Side-chain swaps in an antibody Fv against a PaaX-like repressor domain

A tyrosine on a helix, set among arginines, is the most distinctive residue of this site. The target is the PaaX-like central Cas2-like domain-containing transcriptional repressor from the Parcubacteria group, and the binder is an antibody Fv. All structures are computed, and each effect comes from a model's assessment of the interface rather than from an experiment.

Target sequence: MMAQVIVSLSEKGKLRVLNICLRRLNDRKEHWDKKWRMVAFDIPNIHRKGRDAVRYRLRSGGFYKLQESMFIHPYNCEREIRDLAALFKLEKYVSFALLDFIDGQDGLIKLFKLN

Starting Fv: VH: QVQLQQSGAELVKPGASVKLSCKASGYTSTSHAMYWVKQRPGQGLEWIGEIYFGDGDTNFNEKFKSKATLTVDKSSSTAYMQLSSLTSEDSAVYYCTRREYMAYWGQGTLVTVSA VL: DIQMTQSPASLSVSVGETVTITCRASENELGFEAWYQQKQGKSPQLLVYAVNKLADGVPSRFSGSGSGTQYSLKINSLQSEDFGSYYCQHEDVDHFTFGGGTKLEIK

Predicted complex (target, then binder):
Amino acid sequence: MMAQVIVSLSEKGKLRVLNICLRRLNDRKEHWDKKWRMVAFDIPNIHRKGRDAVRYRLRSGGFYKLQESMFIHPYNCEREIRDLAALFKLEKYVSFALLDFIDGQDGLIKLFKLN
Amino acid sequence: QVQLQQSGAELVKPGASVKLSCKASGYTSTSHAMYWVKQRPGQGLEWIGEIYFGDGDTNFNEKFKSKATLTVDKSSSTAYMQLSSLTSEDSAVYYCTRREYMAYWGQGTLVTVSA
Amino acid sequence: DIQMTQSPASLSVSVGETVTITCRASENELGFEAWYQQKQGKSPQLLVYAVNKLADGVPSRFSGSGSGTQYSLKINSLQSEDFGSYYCQHEDVDHFTFGGGTKLEIK
Repeated sequence: MMAQVIVSLSEKGKLRVLNICLRRLNDRKEHWDKKWRMVAFDIPNIHRKGRDAVRYRLRSGGFYKLQESMFIHPYNCEREIRDLAALFKLEKYVSFALLDFIDGQDGLIKLFKLN
Repeated sequence: QVQLQQSGAELVKPGASVKLSCKASGYTSTSHAMYWVKQRPGQGLEWIGEIYFGDGDTNFNEKFKSKATLTVDKSSSTAYMQLSSLTSEDSAVYYCTRREYMAYWGQGTLVTVSA
Repeated sequence: DIQMTQSPASLSVSVGETVTITCRASENELGFEAWYQQKQGKSPQLLVYAVNKLADGVPSRFSGSGSGTQYSLKINSLQSEDFGSYYCQHEDVDHFTFGGGTKLEIK
């Protein structure tokens, strides 16, 4: 019970700004560098409330869900992901990768309307 | 410019089903969710559920879980909602809205259930 | 799930007056708070997001505020085009909740 997902008032403000940034990643008018940003979480069950909140914010922000704890996006997002995880004190459980290729990427190119 | 074009008004009998559509155009990505909202005459707004174009994942307001079925056709960028076992309580305007922009709503589809 | 209690349910005012509409969330959770305007026969339109940020094209006479579980929409110098219904909205993890609405009518 005491493993709470509670942030300060200023952290609530940061989360709201961060949610907006995440939801607008697809609106950025930047050229795709043909690389994929993949994020994976290995979060223990004692932090499941924060884990679910982070997953939700990524999925609702337009990340594609490869698996329950694995998400992918075409645009730069590492700072936003790490800031999101830090708000829930989960930053140590984040693995981030930059990929030149992933299986099924033709479908992802269509989904994200890339080239 | 994002536009959400909904199908036309429906007049249906109790016990029947109806399938409503919402075609999205002008957006920069199809990785977003489409939300569905109900509004009975003279009443407020009620969230029904959401569907993701990318993988067809859904989340529902528990009240509507057995009433509404959500699907997508990625090739036409069209989301569908089927309402089953219609009663007079289902007479309402139904809206689709795009989550990632939060500012885009369809024009609404009036469903009238009449004996 | 979070309940949103919106007040007042209706309000009769004159052009040029200042009005305040309030919403109370049943829980103090991390969410996305917004305000929508709906004119008669039209779709809802976003006015305010993230408690206090105006959506693009919304006049500066609209403002949002909030603290704890209490959220407010204020309209200064009401214009004739501002009459209609107003809804607060809260987004929780995998859930979306509207307040009951406020009908703003001409006195």

Numbering runs sequentially along each chain. Binder residues carry VH or VL, and all others belong to the target. Each candidate is made from and compared with the reference, meaning the best design so far.

Candidate 1 is VH Asp55Ser + Tyr101Lys. VH Asp55 grazes Tyr64 and Lys65, while VH Tyr101 hydrogen-bonds to Asp27. This Fv is predicted to bind far more weakly than the reference, and the model finds no reliable pose. Removing an acid and adding a base may both be costly against such a positive surface, but the effects cannot be separated.

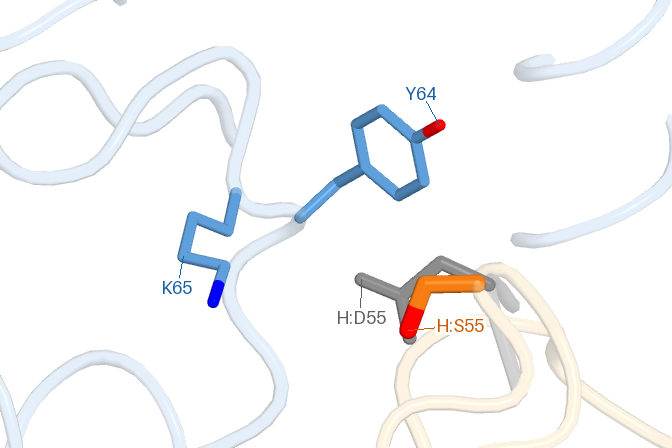
VH Asp55Ser near Tyr64 and Lys65, overlaid on the earlier pose, with the old side chain gray, the new one orange and target residues blue. In every panel, a dashed line is a polar contact in that particular model; some don't hold up in repeat predictions, and the text doesn't count them.

Candidate 2 is VH Ser29Phe + Tyr52Asp. VH Ser29 hydrogen-bonds to Asn26, and VH Tyr52 rests against Arg59 and Ser60. With these swaps, predicted binding drops sharply and the placement becomes uncertain. Phenylalanine has no hydroxyl to offer Asn26, and aspartate cannot cover an arginine as a ring does, so either could be responsible.

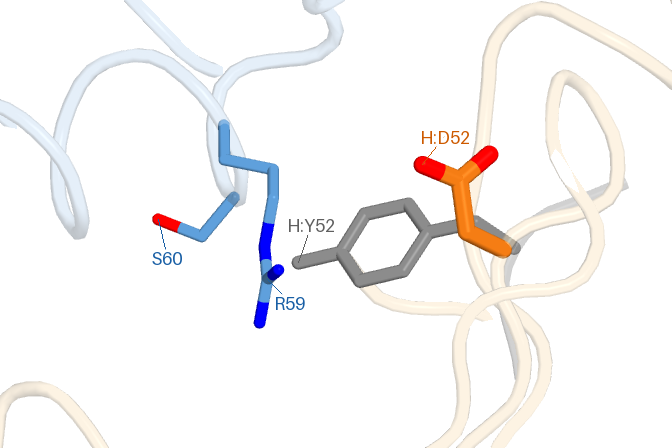
VH Tyr52Asp near Arg59 and Ser60, overlaid on the earlier pose.

Candidate 3 is VL Gly31Glu. The glycine in CDR-L1 only brushes Arg16 and Arg57. In this variant, modelled binding is stronger, and it becomes the reference. The glutamate forms a salt bridge with Arg57, lies against Leu15 and makes a backbone hydrogen bond with Arg16. Nearby, VL Leu30 leaves Val7, Lys12 and Leu15, while VL Phe32 gains Asn19. Bringing an acid to these arginines probably outweighs the lost leucine packing.

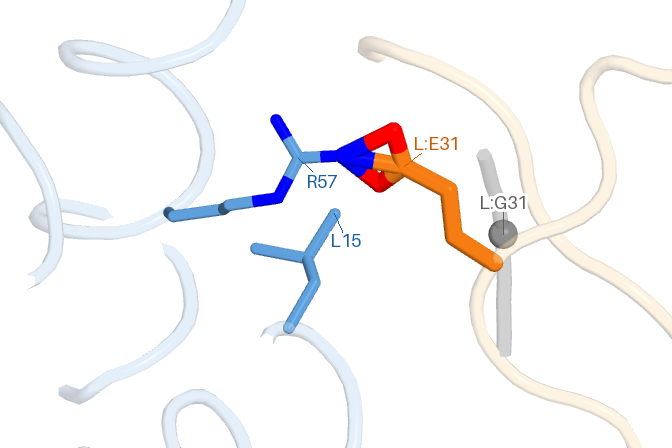
VL Gly31Glu with Leu15 and Arg57.

Candidate 4 is VH Tyr27Leu + VH Ser31Tyr + VL Val93Leu. VH Tyr27 skims Lys113, and VL Val93 sits on Ala53 and Tyr56. VH Ser31 hydrogen-bonds to Asn26 and the Gly62 backbone, tucked against Leu111 and Phe112. Against the reference, this set is predicted to lose heavily, with no dependable pose. A tyrosine crowding the serine's snug spot is my first suspect, though nothing isolates it.

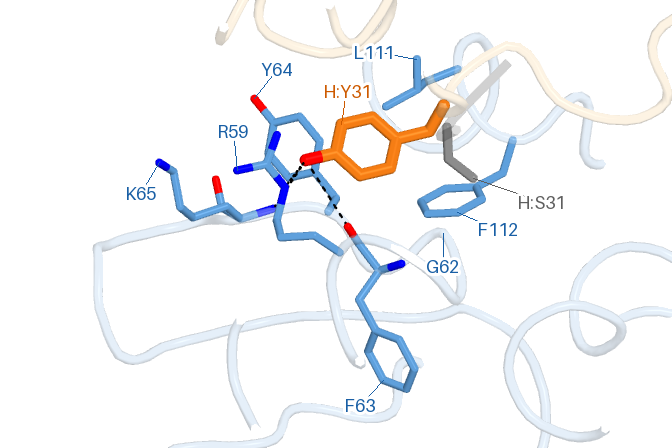
VH Ser31Tyr with Arg59, Gly62 through Lys65, Leu111 and Phe112.

Candidate 5 is VH Tyr27Met + VH Asp57Asn + VL Tyr49Phe. VH Tyr27 is only just in reach of Lys113, VH Asp57 pairs with Arg59 and Lys65, and the framework residue VL Tyr49 leans on Ile20. Together the swaps strongly disfavor binding in the model, which cannot settle on a complex. Asparagine keeps the acid's shape but cannot form its salt bridges, a plausible cause among the three.

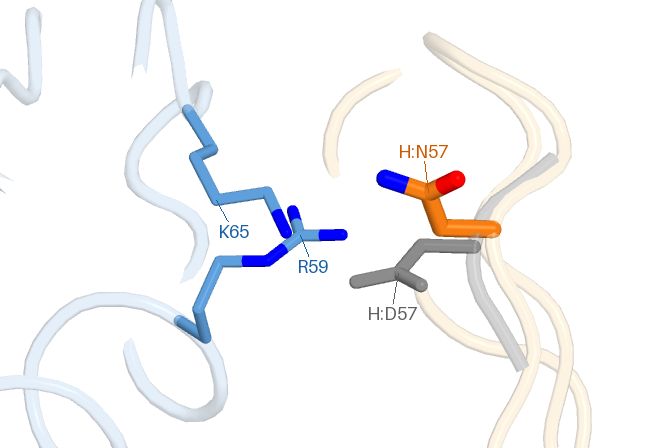
VH Asp57Asn near Arg59 and Lys65, overlaid on the earlier pose.

Candidate 6 is VL Glu31Met. The glutamate contacts Leu15, Arg16 and, through its charge, Arg57. With methionine in place, the Fv is expected to bind much worse, and no trustworthy pose emerges. Methionine has similar reach and could still pack against a leucine, so the carboxylate is probably what matters here.

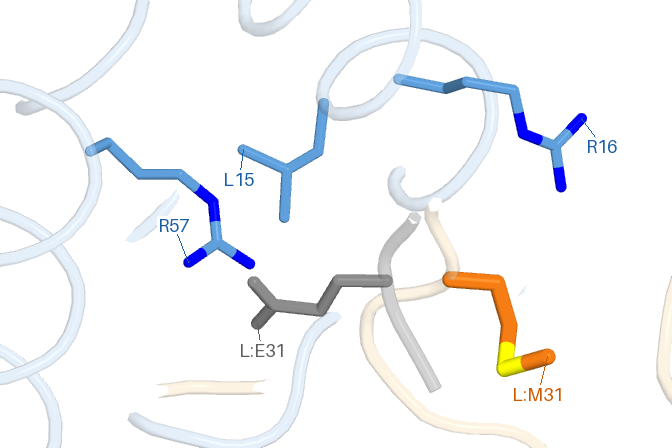
VL Glu31Met with Leu15, Arg16 and Arg57.

Candidate 7 is VH Ser29Asp + VL Phe32Asp. VH Ser29 hydrogen-bonds to Asn26 and touches Phe112, while VL Phe32 lies on Asn19 and Arg23. This Fv is predicted to bind about as strongly as the reference, which stays. VH Asp29 keeps both partners, and VL Asp32 turns to a salt bridge with Arg16. The new ion pair may simply offset the lost aromatic packing.

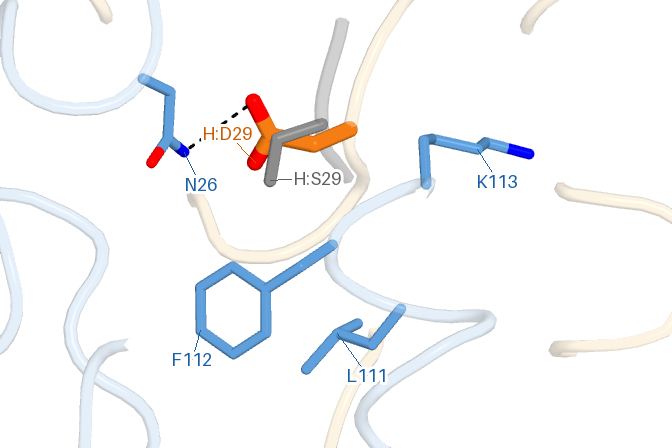
VH Ser29Asp with Asn26, Leu111, Phe112 and Lys113.

Candidate 8 is VL Val93Ile + Asp94His. In CDR-L3, VL Val93 covers Ala53 and Tyr56, and VL Asp94 hardly reaches Tyr56. With this pair, predicted binding is enhanced, and both swaps carry forward. Isoleucine keeps the valine's partners and histidine settles against Tyr56, although VH Tyr101 loses Arg24 and VL Glu31 loses Leu15. Fuller coverage of the tyrosine ring is the likely gain, from either swap or both.

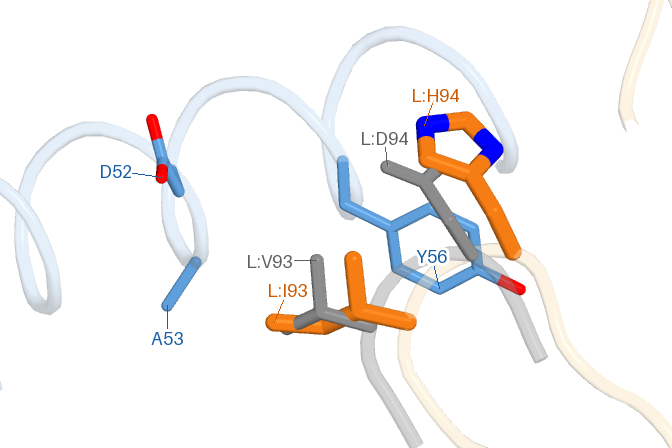
VL Val93Ile + Asp94His with Asp52, Ala53 and Tyr56.

Candidate 9 is VH Ser29Phe + VH Asp55Trp + VL Asn28Met. VH Ser29 contacts Asn26 and Phe112, VH Asp55 now forms a salt bridge with Arg59, and VL Asn28 grazes Lys12. In this variant, modelled binding is far weaker and the docking is unreliable. Larger, greasier side chains probably suit these polar partners poorly, and tryptophan also removes an ion pair.

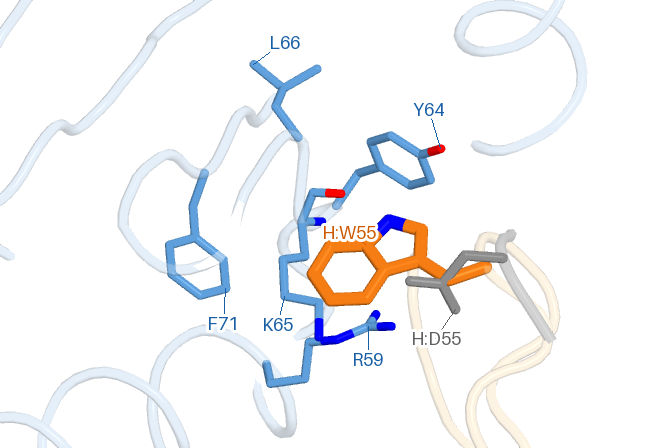
VH Asp55Trp near Arg59, Tyr64, Lys65, Leu66 and Phe71, overlaid on the earlier pose.

Candidate 10 is VL Leu30Ile + Asp92Pro. VL Leu30 lightly touches Asn19 and Arg57, and VL Asp92 does the same with Tyr56. Against the reference, the pair likely loses on predicted binding. Isoleucine only brushes Lys12, and proline stays marginal at Tyr56. VL Phe32 lets go of Asn19 and VL Ala50 of Arg16, while VH Tyr101 regains Arg24. Stiffer residues may shift the loops, but the direct contacts explain little.

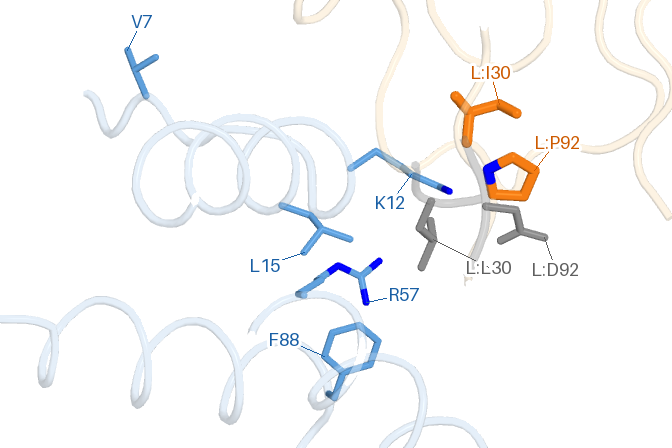
VL Leu30Ile + Asp92Pro with Val7, Lys12, Leu15, Arg57 and Phe88.

Candidate 11 is VH Thr30Ala + Tyr101Ile. VH Thr30 hydrogen-bonds to the Leu111 backbone through both its main chain and its hydroxyl, while VH Tyr101 has no stable partner in this reference. The swaps disfavor binding in the model. Alanine merely rests on Leu111, and isoleucine meets Arg23. VH Ser29 loses Phe112, and VH Ser31 loses Leu111 and Phe112, suggesting that the threonine helps pin CDR-H1 to the target's last helix.

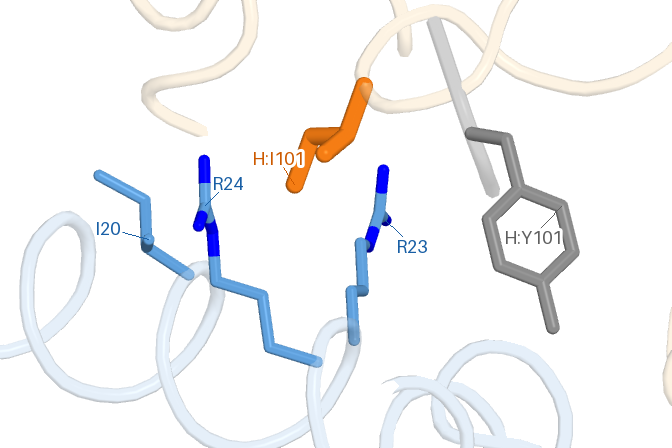
VH Tyr101Ile with Ile20, Arg23 and Arg24, the old binder overlaid on the new pose.

Candidate 12 is VH Ser29Phe + VL Ile93Thr. The serine engages Asn26 and Phe112, and the isoleucine covers Ala53 and Tyr56. With both replaced, the Fv is expected to bind worse. Phenylalanine only skims Leu111 and Lys113, while threonine keeps Tyr56 and trades Ala53 for a hydrogen bond to Arg57. VH Thr30 loses its main-chain bond to Leu111, and VH His32 leaves Ser60 and Gly61. The ring may pry CDR-H1 loose, and new VH Arg99 contacts with Tyr56 and Ser60 apparently do not compensate.

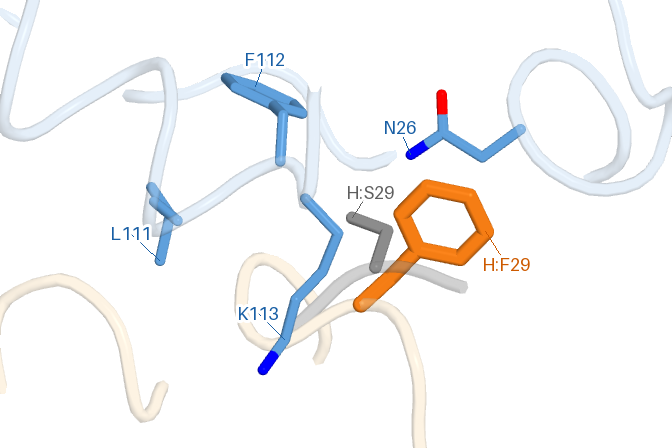
VH Ser29Phe with Asn26, Leu111, Phe112 and Lys113.

Candidate 13 is VL Asp92Arg + His94Tyr. VL Asp92 is at the fringe of Tyr56, and VL His94 lies against it. This Fv is predicted to bind about as well as the reference, so neither swap is kept. Arginine stays at the fringe and tyrosine takes over the ring contact. Either ring seems to serve, and the tolerated charge reversal suggests that VL Asp92 contributes little through its charge.

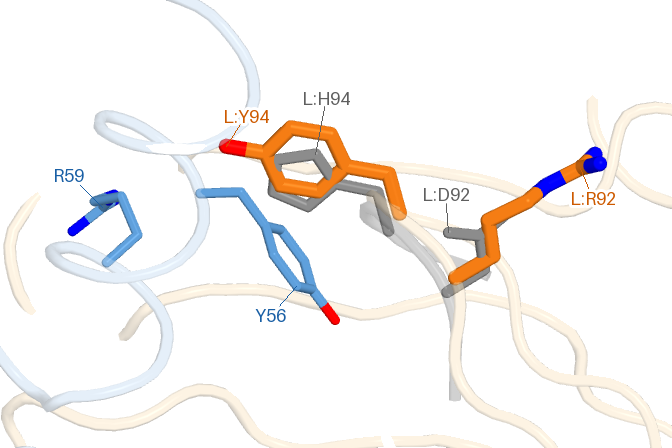
VL His94Tyr + Asp92Arg with Tyr56 and Arg59.

Candidate 14 is VL Leu30Glu + Glu31Asp + Asp92Gly. VL Leu30 grazes Asn19 and Arg57, VL Glu31 no longer holds a steady contact, and VL Asp92 grazes Tyr56. With these swaps, predicted binding improves, and all three enter the reference. VL Glu30 pairs with Arg57, VL Asp31 pairs with Arg16, and the VL Gly92 backbone hydrogen-bonds to Tyr56. VH Tyr101 also recovers Arg24 and Asp27, though VL Tyr49 loses its bond to Arg24. Giving each arginine its own acid is an appealing explanation, but the glycine may share the credit.

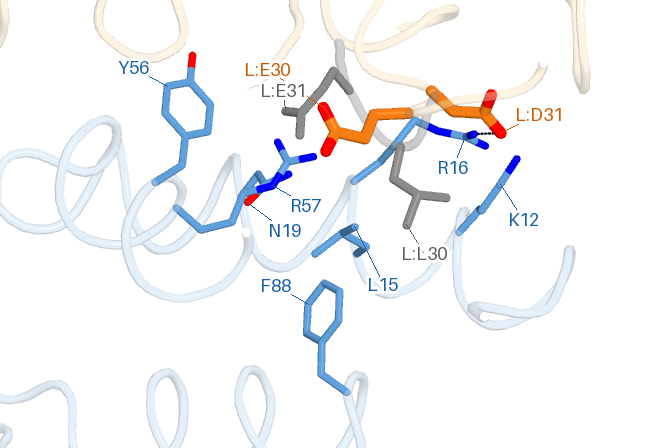
VL Leu30Glu + Glu31Asp with Lys12, Leu15, Arg16, Asn19, Tyr56, Arg57 and Phe88.

Candidate 15 is VH Tyr27His + Ser29Asp + Tyr101Asp. VH Tyr27 brushes Lys113, VH Ser29 holds Asn26 and Phe112, and VH Tyr101 lies along Arg23 and Arg24 while hydrogen-bonding to Asp27. In this variant, modelled binding is weaker. Histidine finds no lasting partner, VH Asp29 keeps the Asn26 bond, and VH Asp101 scarcely reaches Arg24. Since VH Ser29Asp was part of a tie in candidate 7, I suspect the loss of VH Tyr101, whose short acidic replacement could also repel Asp27.

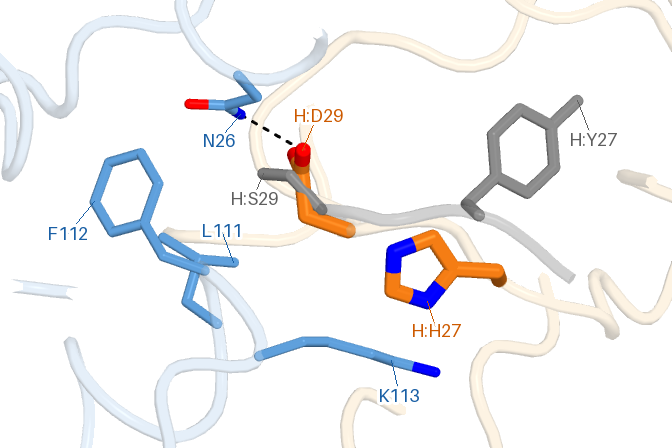
VH Ser29Asp + Tyr27His with Asn26, Leu111, Phe112 and Lys113.

Candidate 16 is VH Ser31Gln. The serine hydrogen-bonds to Asn26 and the Gly62 backbone, close against Leu111 and Phe112. Against the reference, glutamine is predicted to lose. It stretches to Tyr64 and bonds to the Phe63 backbone, but gives up the serine's hydrogen bonds and Leu111. VH His32 also slips off Gly61. As with tyrosine here, the side chain is probably too long for the spot.

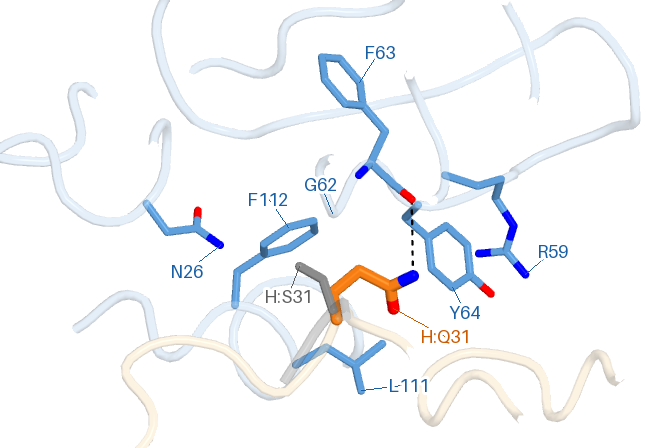
VH Ser31Gln with Asn26, Arg59, Gly62, Phe63, Tyr64, Leu111 and Phe112.

Candidate 17 is VL Glu91Gln. The glutamate forms a salt bridge with Arg23 and both hydrogen-bonds to and lies against Tyr56. This swap strongly disfavors binding in the model. Glutamine retains only a hydrogen bond to Arg23, and VH Tyr101 exchanges its Asp27 bond for one to Arg24. With size almost unchanged, the charge looks essential, perhaps also because VH Arg99 sits close to Arg23 and an acid would ease their repulsion.

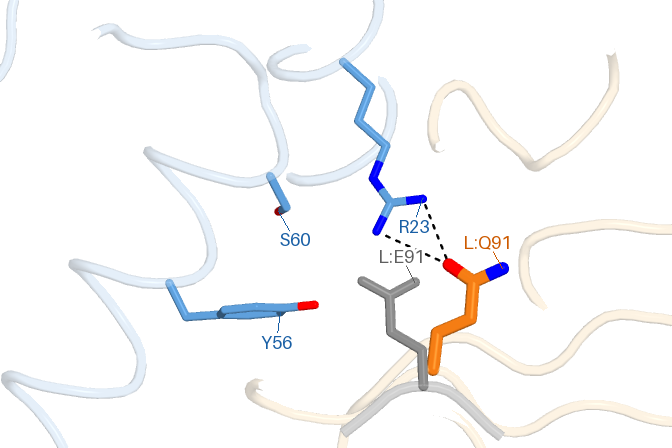
VL Glu91Gln with Arg23, Tyr56 and Ser60.

The best design overall is candidate 14, which has a confidently modelled interface and is predicted to bind far better than the start. Its net changes are VL Leu30Glu + Gly31Asp + Asp92Gly + Val93Ile + Asp94His.

Final Fv: VH: QVQLQQSGAELVKPGASVKLSCKASGYTSTSHAMYWVKQRPGQGLEWIGEIYFGDGDTNFNEKFKSKATLTVDKSSSTAYMQLSSLTSEDSAVYYCTRREYMAYWGQGTLVTVSA VL: DIQMTQSPASLSVSVGETVTITCRASENEEDFEAWYQQKQGKSPQLLVYAVNKLADGVPSRFSGSGSGTQYSLKINSLQSEDFGSYYCQHEGIHHFTFGGGTKLEIK

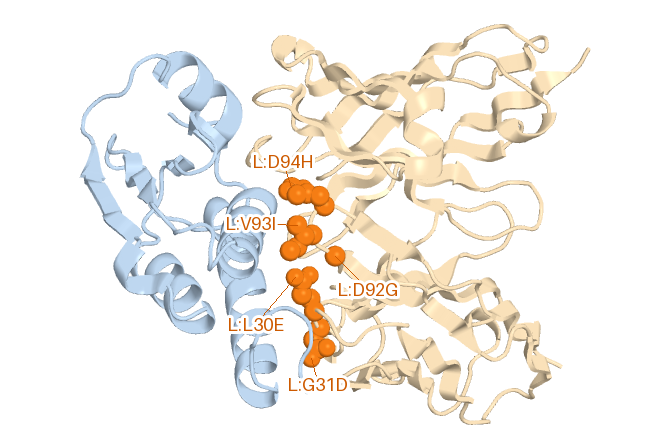
The whole final complex, with the target pale blue, the binder pale orange and side chains that differ from the start as orange spheres.

The predictions favor acids placed directly against the target's basic residues. The clearest cases are VL Glu91, linking Arg23 and Tyr56, and an acid at VL 31, which ends up facing Arg16. VL Glu30 at Arg57, VH Asp55 at Arg59, and VH Asp57 at Arg59 and Lys65 fit the pattern, though they are never tested alone.

Around Tyr56, the model prefers shape and packing: isoleucine at VL 93 and a ring at VL 94, with glycine at VL 92 offering its backbone. Toward Asn26, Gly62 and Leu111, it favors small hydrogen-bonding residues, as in VH Ser29, Thr30 and Ser31. Tyrosines at VH 52 and VH 101 supply broad contact with arginines.

What the predictions discourage is neutralizing the paired acids, putting bulk at VH 29 or VH 31, and adding acids indiscriminately. Candidates that trade an aromatic contact for an aspartate at best break even.